The target was a polymerase nucleotidyl transferase domain-containing protein from Sulfolobales, possibly just one domain of it. Its site combined a helical face (Ile65, Ile66, Met69, Glu70, Ser73) with neighbouring loops and strands bearing the acidic Asp50, Asp52, Asp79 and Asp81.

Target sequence: MVKSKSAIESQKRMEELVRDTVYRLNERFPLREVYVFGSRARGDYKDTSDIDLIFVVDGMKDVGIIERMEAISPFIRGDVDFVVISPEEKEGHKLMKGARKVWGRGEGFLGLPVDRSD

Starting nanobody: EVQLVESGGGLVQPGGSLRLSCAASGRTSRIFAYGWFRQAPGKGRELVASIYGKLSFTYYPDSVEGRFTISRDNAKRMVYLQMNSLRAEDTAVYYCAARRPGSPRGDYQYWGQGTQVTVSS

A model of the two together, with the target as the first chain:
């Protein structure tokens, strides 16, 4: 499916949002990787869709899921929905199926998917 | 801004069930969590359920755990509270509320007008 011009512009704005979010989190947490999942990973997003992110953060193995979210939430701005996992949880994690890496420590930003079919 | 409108309250016998609905409108993309609160006459407001994120992680206080279930339908912008095994002490006005990211836990910025639930024989 070919995305409209406004949908492509929306993805570019979300790219800036992701970049800002990573800068804020990386200053305070041992952020390893960031993935996009959901509609913006599949390419079936709408202009108004949230961006769905997986934050891979060292040291979260013994921290409950809601506790992880509460710790990160002060640093989130804008239309971001997220989950926090530890690196040990990546393999086999249900959300990783179809997720696309958009940032990695030592790699920098890799960009959001554009013009993808499901 | 976000607007929240509750419905589904009413009169029910002890042991009965009710499902409350909360219709959310406006800029709901800014919502980190939704909660259901209740307030009985002369008492403070009490959280009875909260739901976080797209994966729908939930929290319940001991007073309702196992009896109440919060859920959401993101496509319809709806939040629900299924209340089972109702007791007289569950009688209250029930409020749907919503929290922005970065707010302190328990600090909800958007509130509905409430819906009355009365548990009485």

Numbering is sequential along each chain, rather than following an antibody scheme. All structures and outcomes here are computed predictions, untested by experiment. Each variant was built on and compared with the reference, the best design up to that point.

## Variant 1: S29K and Y52R

Predicted binding, given S29K in CDR1 and Y52R in CDR2, dropped. The binder's Ser29 had grazed target Asp50 and Asp79, while its Tyr52 lay against Ile66 and Met69 and hydrogen-bonded to Glu70. No reliable pose emerged, so the new contacts were unknown.

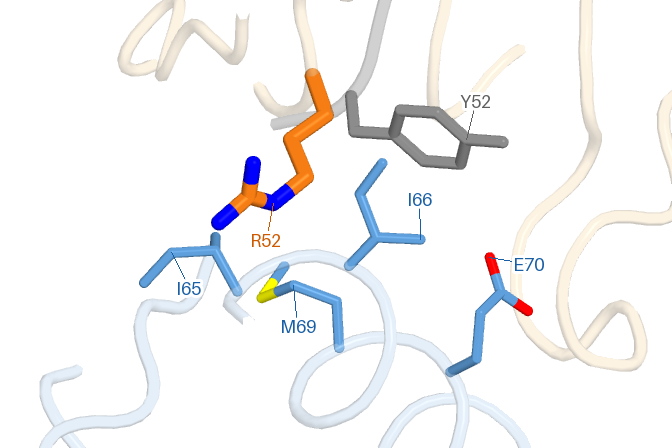
Y52R near target Ile66, Met69 and Glu70, with the old side chain gray, the new one orange and target residues blue. These views use one predicted model apiece and draw its polar contacts as dashes; the text goes by what most predictions agree on, which may be fewer bonds.

## Variant 2: S29Y and R99N

With S29Y and the CDR3 mutation R99N, the modelled hold on the target loosened. The binder's Arg99 had formed a salt bridge with target Glu70, which neutral asparagine cannot do. The pose was uncertain, however, and the bulkier residue 29 could also have contributed.

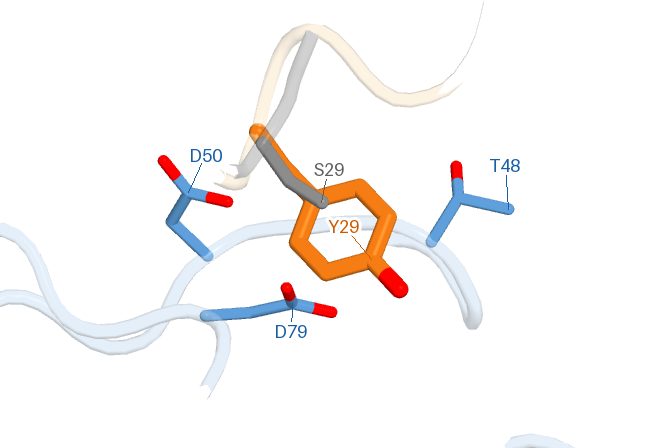
S29Y, laid onto the earlier design's pose, near target Asp50 and Asp79.

## Variant 3: K54H and R105K

After K54H in CDR2 and R105K in CDR3, the predicted affinity was lower. The binder's Lys54 had paired with target Asp52, and its Arg105 had rested against Glu70. Histidine is shorter than lysine and mostly uncharged, but no dependable pose showed what either replacement did.

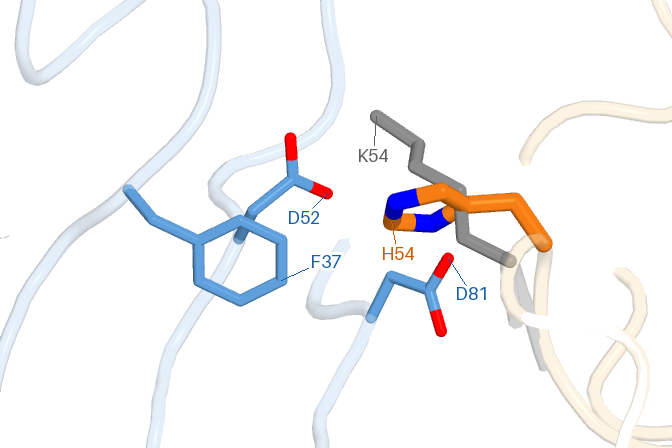
K54H near target Phe37, Asp52 and Asp81.

## Variant 4: P101N

The P101N variant was predicted to engage the target far more strongly than the reference did, and it became the new reference. In CDR3, Pro101 had simply leaned on target Ile76. Asparagine kept that contact and added hydrogen bonds to the backbone of Gly78 and Val80, probably satisfying polar groups that proline, with no donor, could not.

Elsewhere, the binder's Arg27 and Lys54 gained salt bridges to target Asp79 and Asp50, respectively, although Lys54 no longer packed against Asp52.

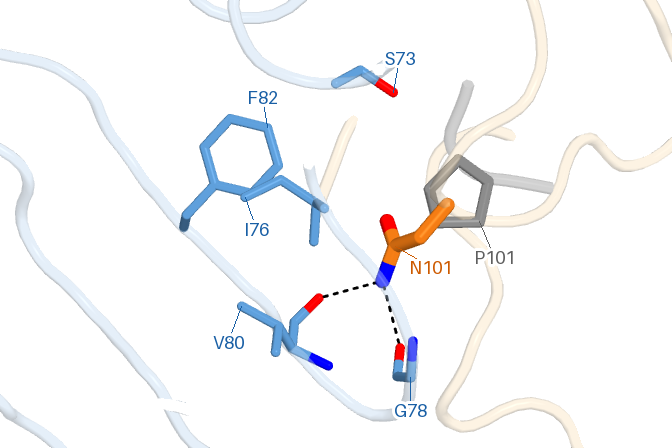
P101N among target Ser73, Ile76, Gly78 and Val80.

## Variant 5: R99Y

Computed binding, given R99Y, dropped sharply. Tyrosine removed the positive charge that binder position 99 had offered target Glu70. The model could not place the variant with confidence, but the lost salt bridge was a plausible cause.

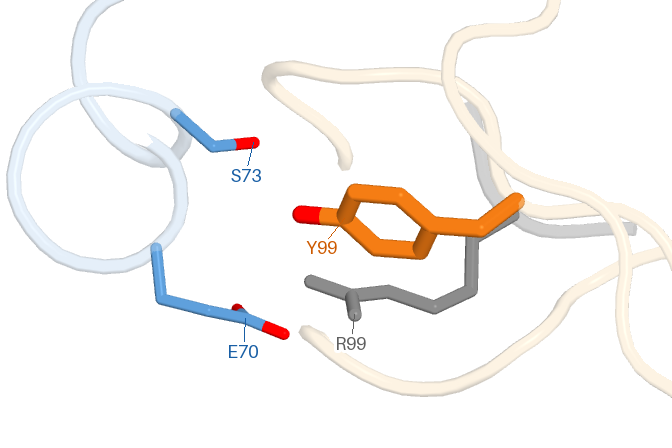
R99Y, laid onto the earlier design's pose, near target Glu70 and Ser73.

## Variant 6: Y52F

With Y52F, the predicted hold loosened greatly. Phenylalanine retained the ring that had met target Ile66 and Met69 but lacked the hydroxyl. Although the pose was unresolved, this suggested that the hydrogen bond to Glu70 mattered.

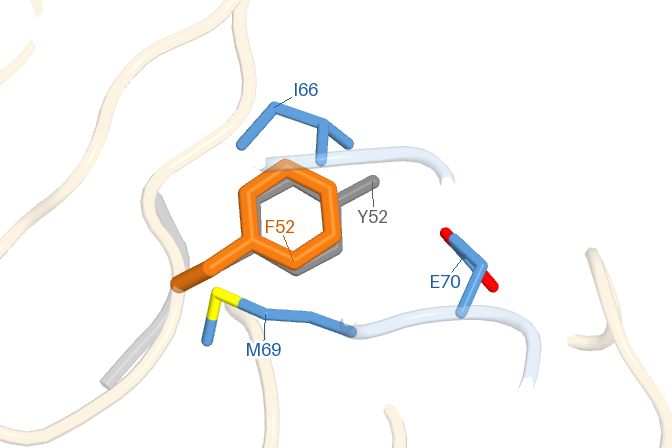
Y52F beside target Ile66, Met69 and Glu70.

## Variant 7: K54L and S103T

After K54L and the CDR3 mutation S103T, the expected affinity was lower. The binder's Leu54 packed against target Phe37, Asp52 and Asp81, but lysine's salt bridges to Asp50 and Asp52 and the backbone hydrogen bond to Asp81 were gone. The binder's Phe57 also left target Val83, while Thr103, like serine, only brushed Ser73. A hydrophobic residue probably suited the acidic patch poorly, though neither mutation was tried alone.

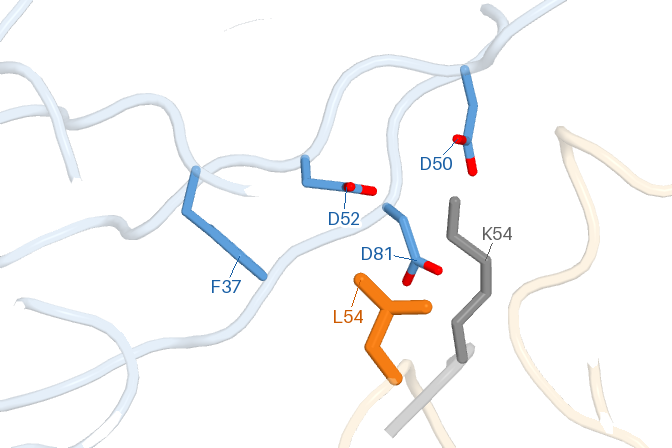
K54L near target Phe37, Asp50, Asp52 and Asp81.

## Variant 8: R30N and R99N

The variant with R30N in CDR1 and R99N engaged the target far less strongly than the reference in the model, and gave no trustworthy pose. The binder's Arg30 had only skimmed target Gly78 and Asp79. Losing Arg99's bridge to Glu70 would fit the earlier results at that position, but the mutations were not separated.

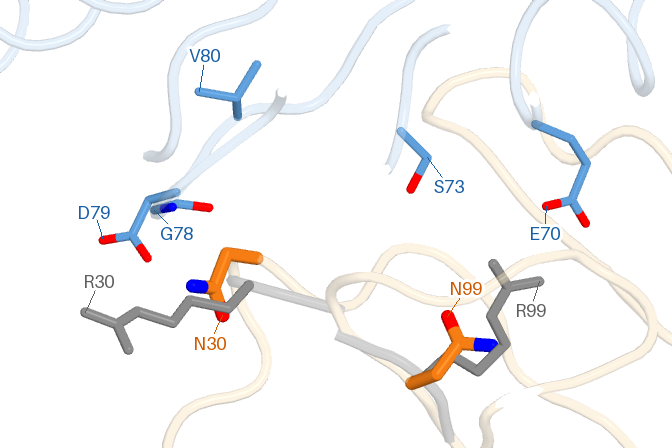
R30N and R99N, laid onto the earlier design's pose, near target Glu70, Gly78 and Asp79.

## Variant 9: S103Y

Predicted binding, given S103Y, stayed about level, and the reference was kept. The binder's residue 103 traded a glancing contact with target Ser73 for one with Pro74. Gains elsewhere, including a hydrogen bond from Asn101 to target Ser73 and a salt bridge from Arg105 to Glu70, may have been offset by losses, including Arg27's bridge to Asp79.

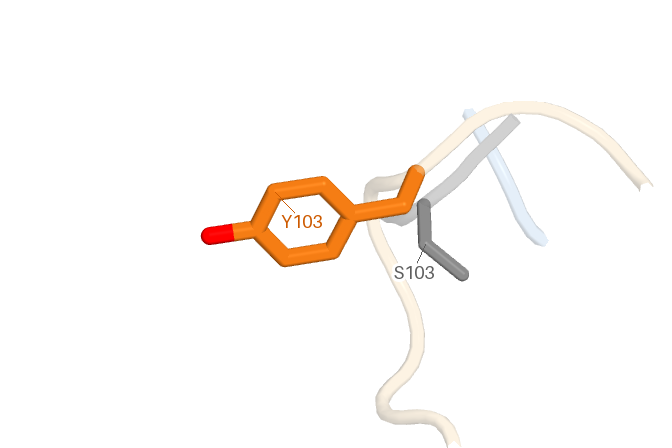
S103Y, with no target residue close enough to be drawn.

## Variant 10: R30K and G53N

With R30K and the CDR2 mutation G53N, the computed hold loosened. The binder's Lys30 settled against target Gly78. Its Asn53 packed on target Asp81 and hydrogen-bonded to the backbone of Phe82, where glycine had made only faint contact with Met69 and Asp81. These added contacts did not explain the decline.

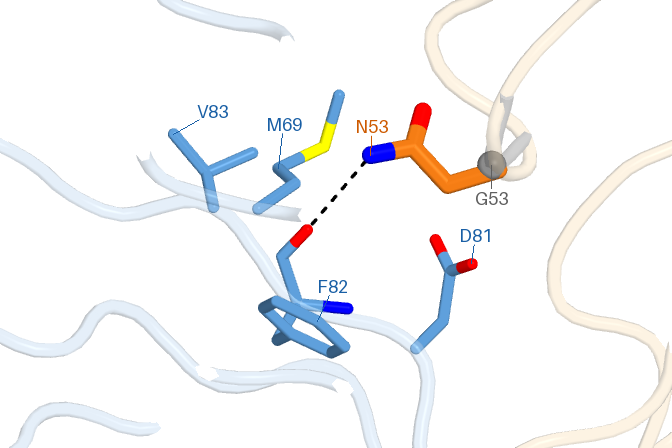
G53N near target Met69, Asp81 and Phe82.

## Variant 11: S29Q and F32Y

After S29Q and F32Y, both in CDR1, the predicted affinity was much lower. The binder's Ser29 had hydrogen-bonded to target Asp79, and its Phe32 had nestled among Met69, Glu70, Ser73 and Phe82. Either larger side chain might have crowded its site, but no firm pose was available to show this.

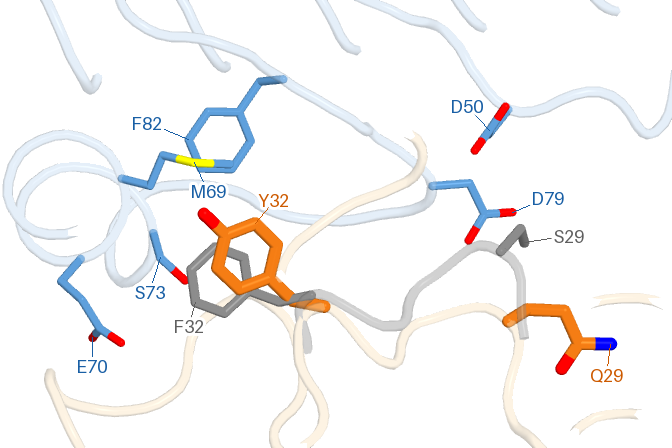
F32Y and S29Q near target Met69, Ser73, Asp79 and Phe82.

## Variant 12: Y52R

The Y52R variant was predicted to engage the target far less strongly than the reference did, and its placement was uncertain. Arginine could in principle pair with target Glu70, but offered no aromatic ring for Ile66 and Met69. Together with Y52F, this implied that binder position 52 needed both ring and hydroxyl.

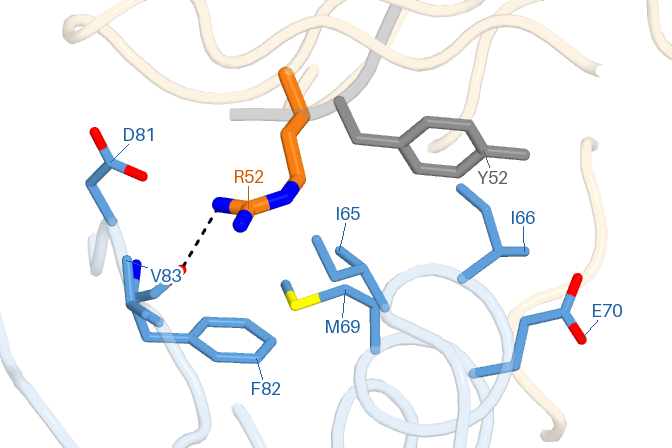
Y52R near target Ile66, Met69 and Glu70.

## Variant 13: R30S and S103Y

Modelled binding, given R30S and S103Y, rose, making this the reference. The binder's Ser30 packed against target Asp79, which arginine had scarcely reached, and Tyr103 again grazed Pro74. Its Asn101 gained a hydrogen bond to target Ser73 and Tyr52 packed on Glu70, while Ser29 lost Asp79 and Phe57 lost Val83. Since S103Y alone had made little difference, the small serine probably helped, at least in this combination.

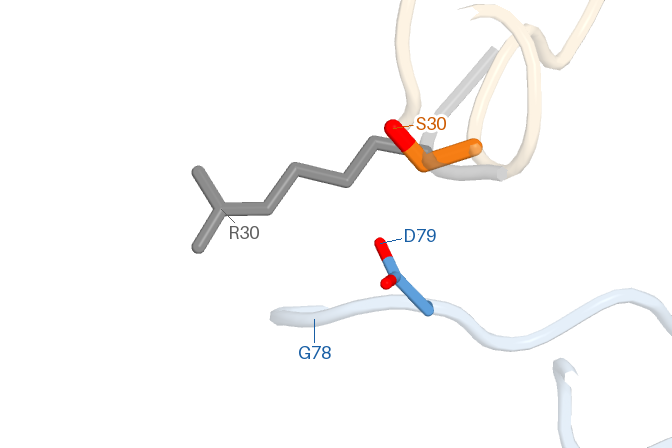
R30S beside target Gly78 and Asp79.

## Variant 14: T58P and Y59H

With T58P and Y59H in CDR2, the predicted hold tightened, and both mutations were carried forward. Both positions made only marginal contact with target Ile66, before and after. However, the binder's Ser29 regained its hydrogen bond to target Asp79, and Phe57 returned to Val83. The benefit may have been indirect, through loop shape, and could not be assigned to either mutation.

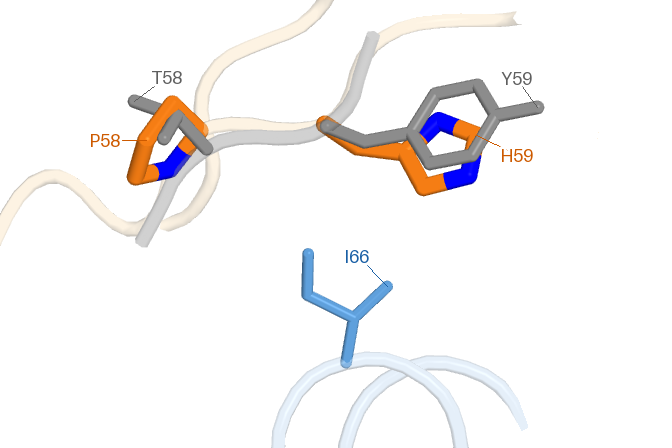
T58P and Y59H near target Ile66.

## Variant 15: S56G and F57Y

After S56G and F57Y in CDR2, the computed affinity was about the same, so the reference stood. Binder position 56 had no lasting target contact in either form. Tyr57 covered target Ile65, Met69 and Val83 as phenylalanine had, suggesting that the ring did the work.

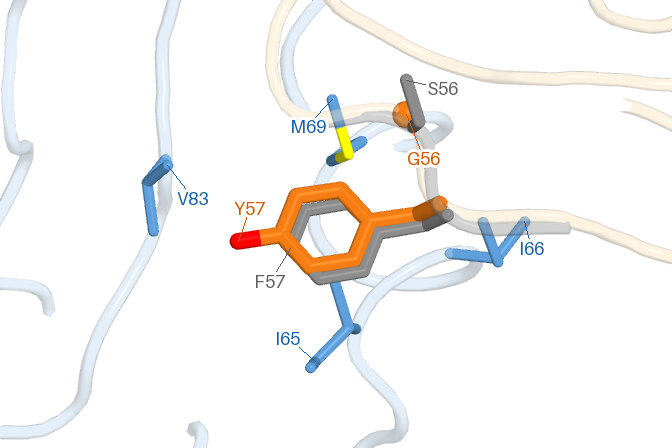
F57Y and S56G near target Ile65, Ile66, Met69 and Val83.

## Variant 16: S30R and N101P

The variant with S30R and N101P, which restored the starting residues at both positions, was predicted to engage the target far less strongly than the reference did. The binder's Arg30 formed a salt bridge with target Asp79. Its Pro101 still touched Ile76 but lost asparagine's hydrogen bonds to Ser73 and the Val80 backbone, and Gly102 lost its backbone bond to Ile76 while gaining one to Ser73. Consistent with variant 4, the new salt bridge apparently could not replace this network.

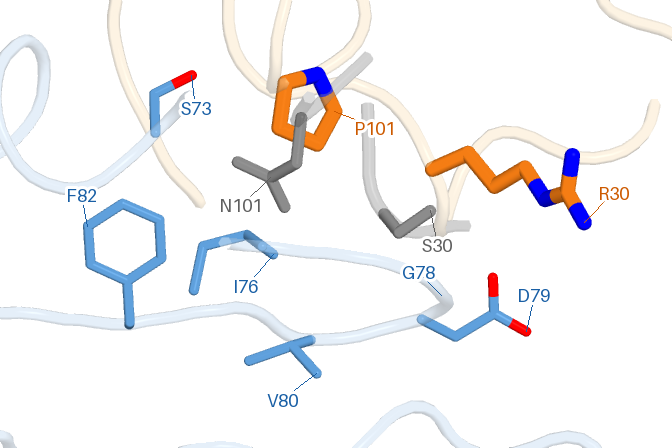
N101P and S30R near target Ser73, Ile76, Asp79 and Val80.

## The resulting design

Variant 14 was the best overall, carrying R30S, T58P, Y59H, P101N and S103Y. It had a confidently modelled interface and was predicted to bind far better than the starting nanobody.

Final sequence: EVQLVESGGGLVQPGGSLRLSCAASGRTSSIFAYGWFRQAPGKGRELVASIYGKLSFPHYPDSVEGRFTISRDNAKRMVYLQMNSLRAEDTAVYYCAARRNGYPRGDYQYWGQGTQVTVSS

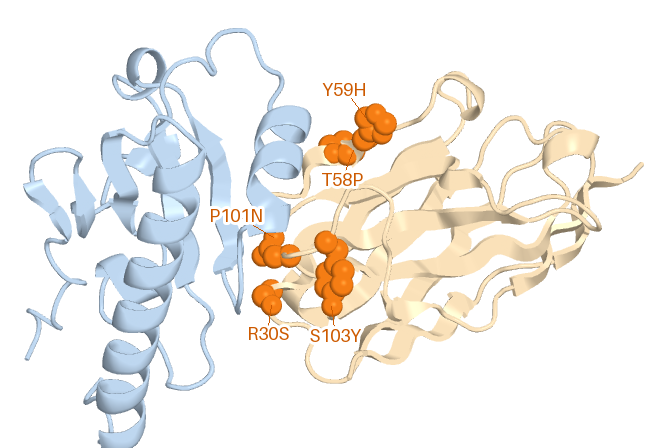
The final complex, with the target pale blue, the binder pale orange and side chains that differ from the start as orange spheres.

## What this target wants

The predictions favored aromatic rings at binder positions 32, 52 and 57 around target Met69: phenylalanine at 32, tyrosine at 52 with its hydroxyl reaching Glu70, and phenylalanine or tyrosine at 57. Around this core they favored positive charges, with the binder's Lys54 facing target Asp50 and Asp52, and its Arg99 and Arg105 facing Glu70. The clearest single gain came from asparagine at binder position 101, which hydrogen-bonded to the target's backbone. Small serines at binder positions 29 and 30 suited the surface near target Asp79, while position 103 tolerated a larger residue.

The predictions argued against proline at 101, phenylalanine or arginine at 52, and removing the charge at 99. More tentatively, because these mutations came in pairs, they disfavored enlarging binder residues 29, 32 or 53 and replacing Lys54.